# Editing a nanobody against a putative pterin-4-alpha-carbinolamine dehydratase

The starting design was a 118-residue nanobody set against a largely helical face of its target, a putative bacterial pterin-4-alpha-carbinolamine dehydratase.

Target sequence: MATFTETQINEHLAGLEGWTTDGVAIEKRFEFDDFKAAFDFMATAAPKIDALDHHPEWTNVYNRVDVRLSSHDVGGVTERDLELAGILDRIATAQ

Starting nanobody: EVQLVESGGGLVQAGGSLRLSCAASGSTLGDFSSRWYRQAPGKQRELVASIYLLGSTNYVDSVKGRFTISRDNAENTLYLQMNSLKPEDTAVYYCWDLGFGLNLPEYWGQGTQVTVSS

Folding the sequences together gives this model.
């Protein structure tokens, strides 16, 4: 699986909302109304993430979920990370 | 309702070719990655090939150069072209999709049998 250059990452992120990059990962902060909504987001996402076999680094503090996606096996951002970003955005929007 | 229906399996001599098809309904195959898996008698199900969101592909080493995964978004169909078949390729082949918006985390077809005789 090929990694994207930072320029390529930014081109792909232009079609997404709220995602940024440091060249080796993409990141987004999701904010919800309260803790329960943030937890429900994570719980809804978990079975899809497991089925996809591509897991994020993420942290929940109260109503926030901070997500960092990268492909550790190749040391950068791949289309697997972009796919998961899209899945997370769709789940967050459905809440 | 997501349904995945495989076809194209059968009996073939070693060195031969088969093309498997997976017709999808209730889900759009181009929205997420799609995969072919296989399960040989007495073995665990294994990933054979993947096609990702942007069209990149990946294969298990044993089929590289012989099998080609592809997707026709207009027909909502996933394919596996299998060339230079070996007896070791004998298995039930399954189509896989990550369905969004339903209760199940993933969807499987019923499988199609491929038997390669020497």
């Amino acid at each position: 699986m090929a990694t994207f250059t930072e320029t390529q990452i930014n081109e792909h992120l232009a079609g997404l909302e709220g995602w940024t990059t440091d060249g080796v990962a993409i990141e987004k902060r999701f904010e919800f109304d309260d803790f329960k909504a943030a937890f429900d987001f994570m719980a809804t996402a978990a079975p899809k993430i497991d089925a996809l076999d591509h897991h994020p680094e993420w942290t929940n503090v109260y109503n926030r979920v901070d997500v960092r996606l990268s492909s550790h096996d190749v040391g950068g951002v791949t289309e697997r990370d972009l796919e998961l970003a899209g899945i997370l955005d769709r789940i967050a929007t459905a809440q | 309702e997501v349904q995945l229906v495989e076809s194209g399996g059968g009996l073939v001599q070693a060195g031969g070719s088969l093309r498997l098809s997976c017709a999808a309904s209730g889900s759009t195959l181009g929205d997420f990655s799609s995969r072919w898996y296989r399960q040989a008698p007495g073995k665990q199900r294994e990933l054979v090939a993947s096609i990702y969101l942007l069209g990149s592909t990946n294969y298990v080493d044993s089929v590289k150069g012989r099998f080609t995964i592809s997707r026709d978004n207009a027909e909502n169909t996933l394919y596996l072209q299998m060339n230079s078949l070996k007896p070791e390729d004998t298995a039930v082949y399954y189509c896989w999709d990550l369905g969004f918006g339903l209760n199940l985390p993933e969807y499987w077809g019923q499988g199609t049998q491929v038997t390669v005789s020497s």

Residues are numbered sequentially along each chain, not by an antibody scheme. Every complex described here was modeled, and every binding outcome is a prediction drawn from those models.

All three binding loops touched the target. CDR1 reached its Glu83, Ile87 and Arg90, with a salt bridge from the binder's Asp31 to that arginine. CDR2 lay against the target's Met1, Glu79, Arg80 and Glu83. CDR3 covered Pro47, Lys48, Ala51 and Leu52 and extended to Ile87 and Arg90. Each candidate carried one edit to the nanobody and was compared with the working design, the best one up to that point.

## CDR2 and the base of CDR3

The first candidate, N58E, replaced the binder's Asn58, a CDR2 residue with no steady target contact. Predicted binding was essentially unchanged, and the edit was set aside. Glu58 found no steady partner either, so its charge apparently had little to act on.

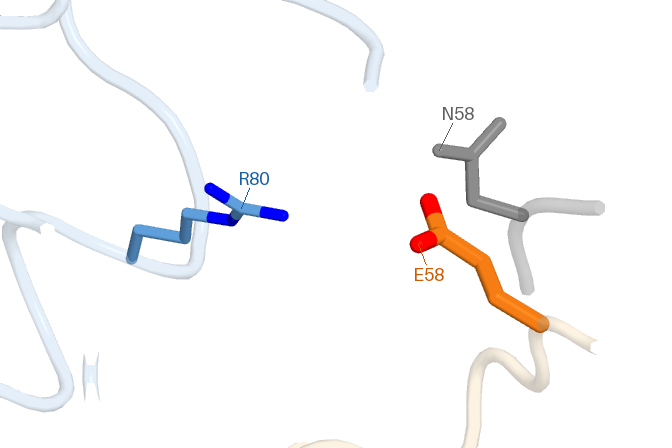
The N58E edit near the target's Arg80, with the old side chain gray, the new one orange and target residues blue, as in all the close-ups. The close-ups each come from a single predicted structure, whose polar contacts are dashed; only those that persist from model to model count as bonds in the text.

P105F put phenylalanine in place of CDR3's Pro105, which packed against the target's Pro47. This candidate was a poorer predicted binder and was dropped. It could not be placed reliably on the target, so contacts offered no explanation, though losing proline's compact, rigid ring may have unsettled the loop.

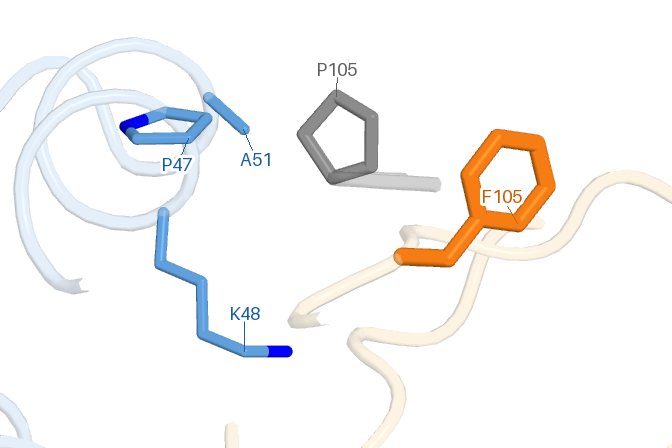
The P105F edit with the target's Pro47, Lys48 and Ala51.

In CDR2, L53P exchanged a leucine that rested on the target's Glu83. Predicted binding became much stronger, and this became the working design. Pro53 only grazed Glu79 and Glu83, and Asp31 lost its salt bridge. However, the binder's Tyr52 now packed on Glu83, its Ser56 made a backbone hydrogen bond to Glu79, and its Arg35 packed on the target's Leu52. Proline restricts the backbone, so it probably helped by holding its neighbors in a suitable shape.

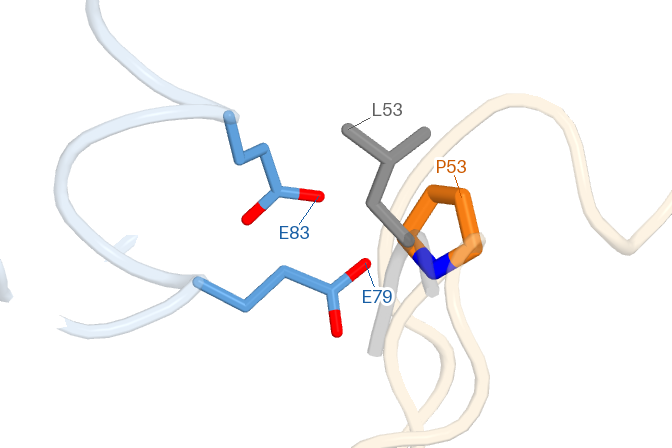
The L53P edit with the target's Glu79 and Glu83.

## Aromatic side chains and the CDR3 glycines

F100L shrank CDR3's Phe100, whose ring lay on the target's Ile87, Arg90 and Ile91. The candidate was far inferior by the score and was discarded. Leu100 held no steady contact, and the binder's Trp96, Pro105 and Glu106 lost their packing on Ala51 or Pro47. Hydrophobicity alone was evidently insufficient; the patch seemed to need the reach and flat face of a ring.

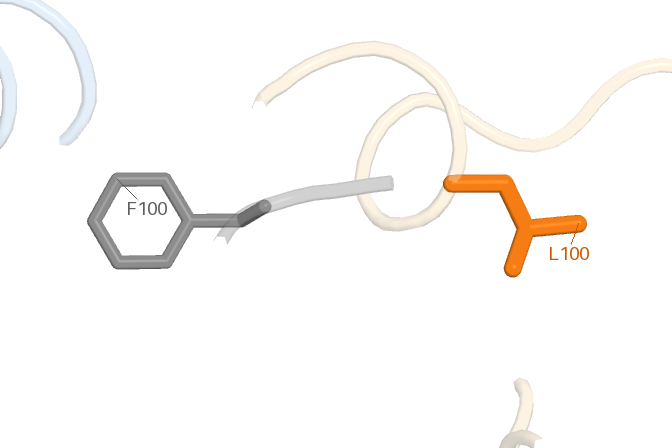
The F100L edit, with the old binder laid onto the new pose and no target residue near enough to draw.

Next, Y52K replaced the CDR2 tyrosine that spanned the target's Met1, Glu79, Arg80 and Glu83. Predicted binding was much weaker, so Tyr52 stayed. No trustworthy pose emerged. Lysine might look suited to two nearby glutamates, but it lacks the ring's broad packing surface and could have been repelled by Arg80.

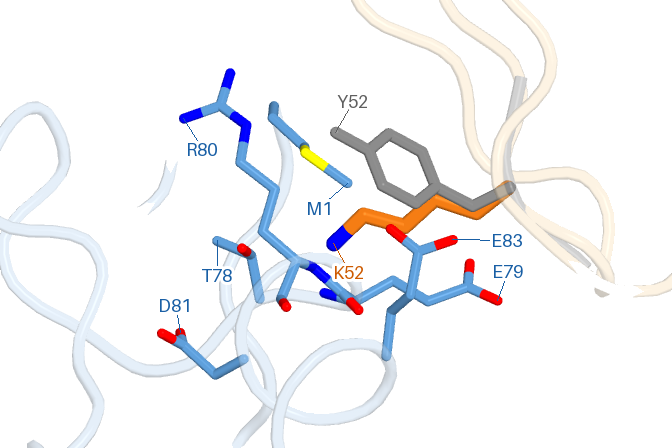
The Y52K variant laid onto the earlier pose, with the target's Met1, Thr78, Glu79, Arg80, Asp81 and Glu83.

G99A added a methyl group to CDR3's Gly99, whose backbone hydrogen-bonded to the target's Lys48. The result, a far poorer predicted binder, was not kept. Its pose was too uncertain to interpret. Glycine permits backbone angles that alanine resists, and the loop may have relied on them.

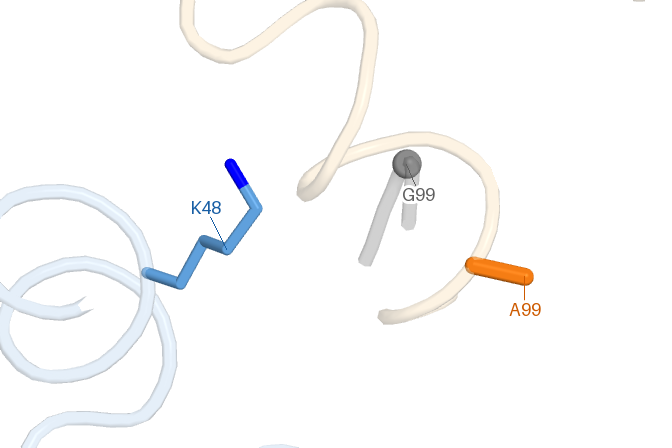
The G99A edit beside the target's Lys48.

Two positions along, G101Y replaced a glycine that only brushed the target's Lys48. The score hardly moved, and the working design stood. Tyr101 brushed the same lysine and added nothing, suggesting room for a side chain but no surface for a ring to cover.

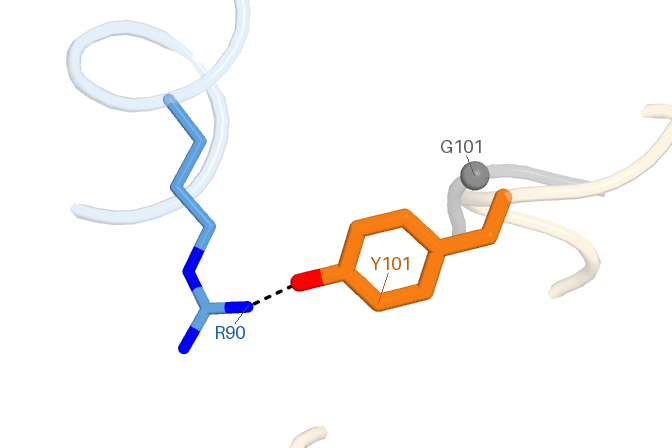
The G101Y edit with the target's Arg90.

F100E put an acid in place of the binder's Phe100, on the patch formed by Ile87, Arg90 and Ile91. Predicted binding was weaker, and the phenylalanine was retained. Glu100 scarcely reached Arg90 and formed no salt bridge. The binder's Asn103 gained contacts with Thr44 and Lys48, but its Leu98, Gly99 and Pro105 each lost one. Like leucine, glutamate apparently could not replace the ring as an anchor for CDR3.

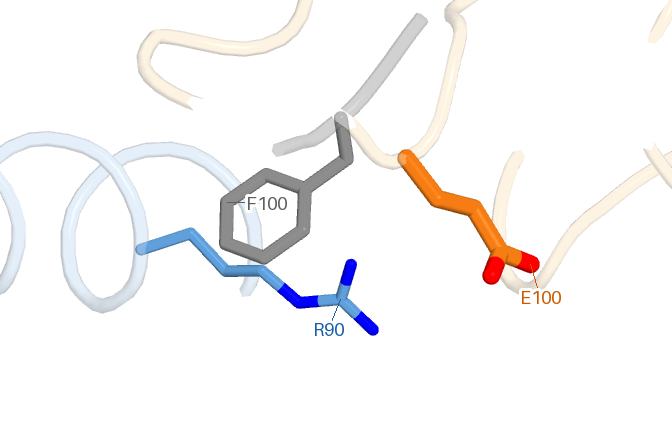
The F100E edit with the target's Arg90, the old binder laid onto the new pose.

## Around the target's charged residues

N58E was tried again, now in the design containing Pro53, where Asn58 packed against the target's Met1. This candidate was a better predicted binder and became the working design. Glu58 kept the Met1 contact and formed a salt bridge with the target's Arg80. The proline had probably repositioned CDR2 enough for the charges to meet, which shows how an edit's value can depend on the rest of the sequence.

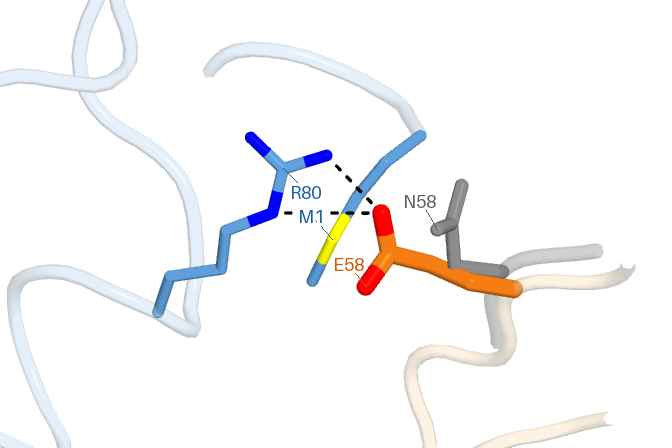
The N58E edit with the target's Met1 and Arg80.

G101D placed an acid at the CDR3 glycine that lightly touched the target's Lys48. It proved superior by the score and was carried forward. Asp101 itself still only skimmed the lysine. The binder's Pro105 gained a backbone hydrogen bond to Lys48, and its Leu98 traded packing on Lys48 for Glu83, while its Phe32 and Tyr52 stopped packing on Glu83. Since tyrosine had changed little here, longer-range attraction to the lysine was a plausible cause, though no salt bridge confirmed it.

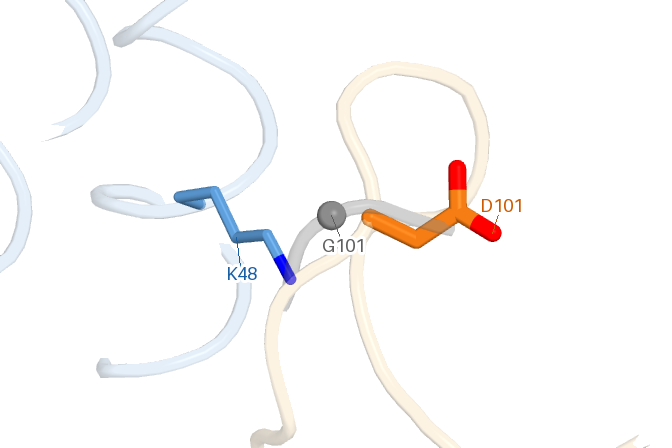
The G101D edit beside the target's Lys48.

E106D shortened CDR3's Glu106, which packed on the target's Ala51, by one carbon. Predicted binding was far weaker, and the edit was rejected. Asp106 had no steady contact, the binder's Trp96 left Ala51, and its Leu98 and Gly99 lost their backbone bonds to Lys48. A new salt bridge from Asp101 to that lysine did not compensate. With the charge unchanged, side-chain length was probably what mattered.

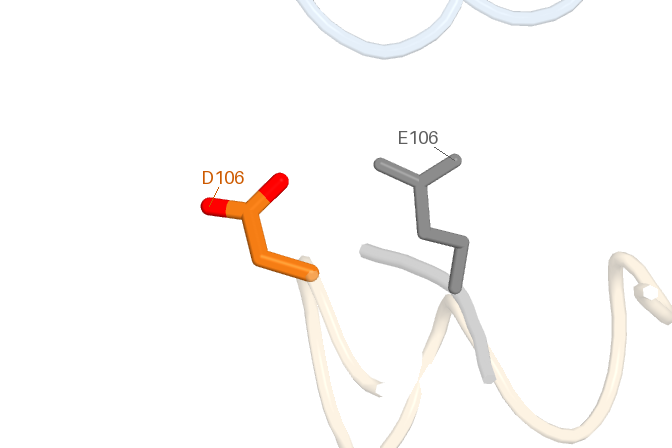
The E106D edit, with the old binder laid onto the new pose and no target residue near enough to draw.

In CDR1, S33D replaced a serine that hydrogen-bonded to the target's Glu83 through both backbone and side chain. A much poorer predicted binder resulted, so Ser33 remained. Asp33 kept the backbone bond and packed on Glu83, but the side-chain bond was gone. Swapping a hydrogen-bond donor for a negative charge beside another acid likely caused repulsion.

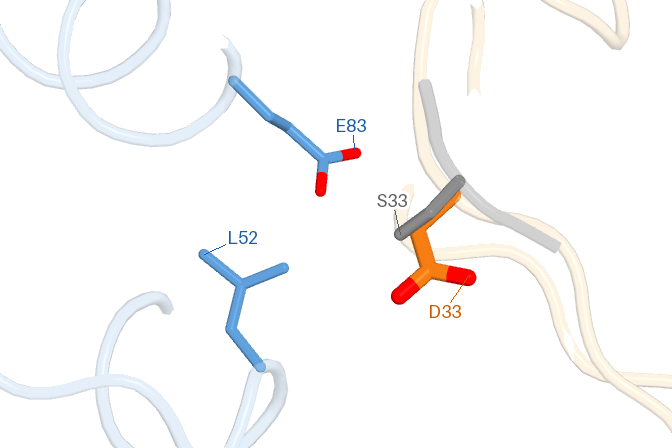
The S33D edit with the target's Leu52 and Glu83.

## Packing and backbone contacts across the three loops

F32Y added a hydroxyl to CDR1's Phe32, which lay against the target's Ile87 and Arg90. Predicted binding stayed about level, and the edit was not adopted. Tyr32 still packed on Ile87 and now hydrogen-bonded to Arg90, apparently an even trade for the earlier packing on that arginine.

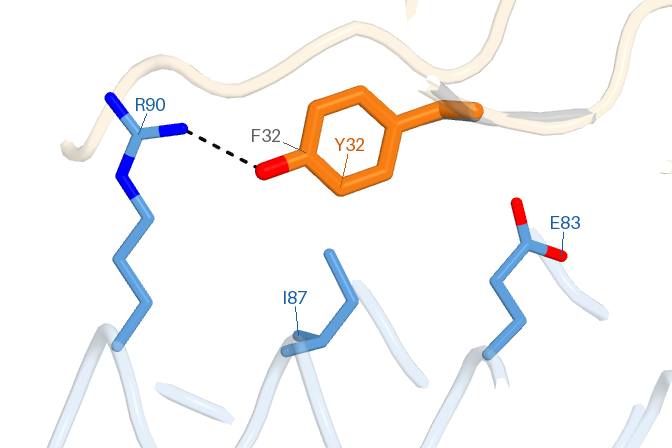
The F32Y edit with the target's Glu83, Ile87 and Arg90.

G55Y introduced a ring at CDR2's Gly55, whose backbone hydrogen-bonded to the target's Glu79. The score was much the same, leaving the working design in place. Tyr55 only grazed Glu79, while the binder's Tyr52 regained its packing on Glu83. The small loss and gain may have canceled.

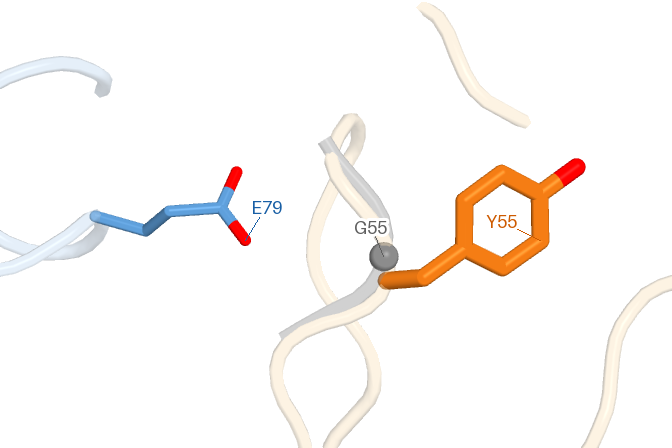
The G55Y edit beside the target's Glu79.

In CDR3, L104V trimmed a leucine that met the target's Lys48 through a backbone hydrogen bond. This was an equally good predicted binder, or nearly so, and was not taken up. Val104 preserved the bond, which probably explains why the side chain mattered little.

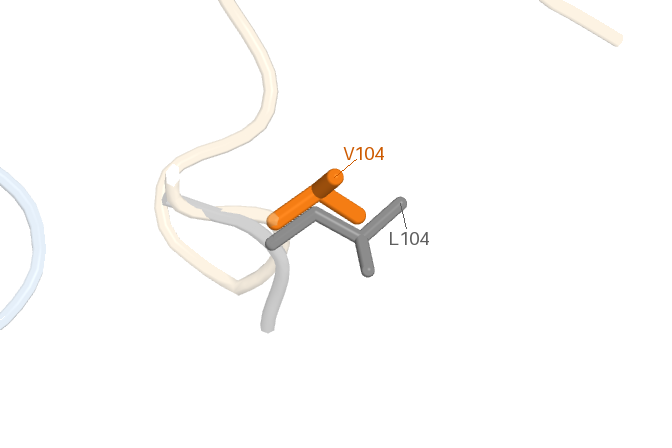
The L104V edit, with no target residue near enough to draw.

G99A was then tested with Glu58 and Asp101 present, the glycine's backbone still bonded to the target's Lys48. The candidate was inferior by the score, and Gly99 was kept. Ala99 made no steady contact. Although Asp101 gained a backbone bond to Lys48, the binder's Leu98 and Pro105 lost theirs, and its Phe100 came off Ile91. Both alanine candidates fitted the idea that this loop's shape depended on glycine.

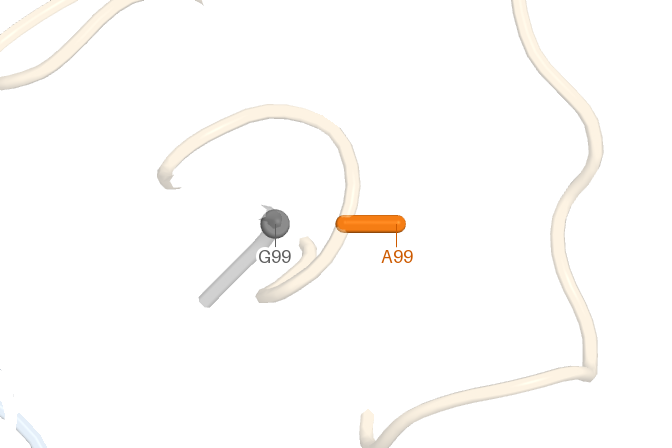
The G99A edit, with no target residue near enough to draw.

L54I swapped an isomer into CDR2, where Leu54 packed on the target's Glu79 and bonded to it through the backbone. Predicted binding came out much weaker, and the leucine stayed. Ile54 packed on the target's Phe4, His12 and Glu79, but both it and the binder's Ser56 lost their backbone bonds to Glu79. Isoleucine branches next to the backbone and may have distorted the loop, costing more than the added packing returned.

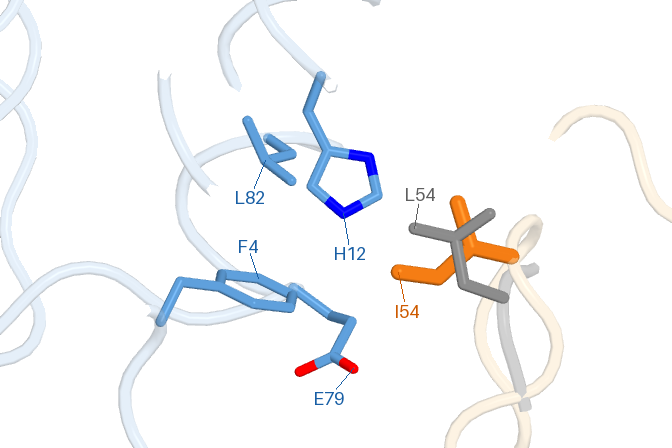
The L54I edit with the target's Phe4, His12, Glu79 and Leu82.

F32A removed the CDR1 ring that rested on the target's Ile87 and Arg90. Predicted binding showed no real change, and the edit was left out. Ala32 made only a glancing contact with Glu83, but CDR3 adjusted: Phe100 gained a backbone bond to Arg90, and Leu102 took over its packing on Ile91. Such compensation might explain why this ring was dispensable.

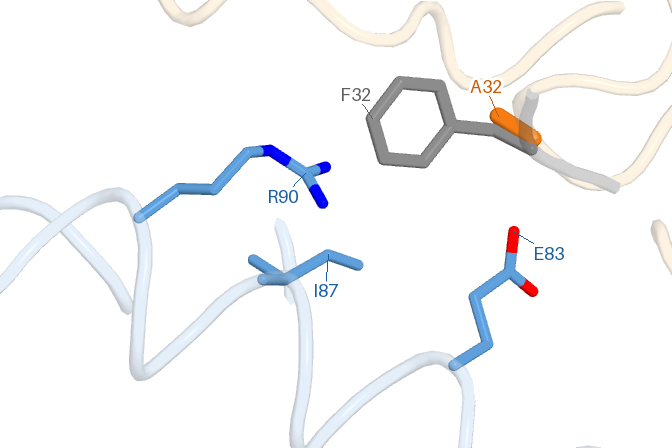
The F32A edit with the target's Glu83, Ile87 and Arg90.

## The complex as a whole

The best design carried L53P, N58E and G101D. It was a far better predicted binder than the start, and its interface was modeled with confidence.

Final nanobody: EVQLVESGGGLVQAGGSLRLSCAASGSTLGDFSSRWYRQAPGKQRELVASIYPLGSTEYVDSVKGRFTISRDNAENTLYLQMNSLKPEDTAVYYCWDLGFDLNLPEYWGQGTQVTVSS

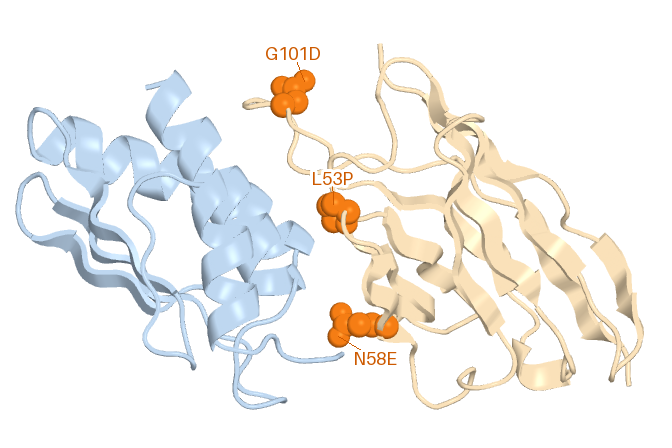
The whole final complex, with the target pale blue, the binder pale orange and the side chains that differ from the start as orange spheres.

## What this target wants from a binder

The predictions favored aromatic rings at two binder positions: Phe100 over the target's Ile87, Arg90 and Ile91, and Tyr52 over its Met1, Glu79 and Arg80. They also favored loops shaped for backbone hydrogen bonding. In CDR2, that meant Pro53 and Leu54, with residues 54 to 56 gripping the target's Glu79. In CDR3, it meant Gly99 and Pro105 facing the target's Lys48, with the full length of Glu106 against Ala51.

Acids were favored at binder position 58, once it could reach the target's Arg80, and at position 101 near Lys48. Beside the target's Glu83, the models preferred the small, neutral donor Ser33 to an acid. Binder positions 32, 55 and 104 tolerated the substitutions tried without benefiting.

The predictions argued against giving up the rings at 52 and 100, adding a side chain at 99 or putting a bulky ring at 105. They also warned against swaps that only look conservative, such as isoleucine at 54 or aspartate at 106, since both gave up backbone hydrogen bonds to the target.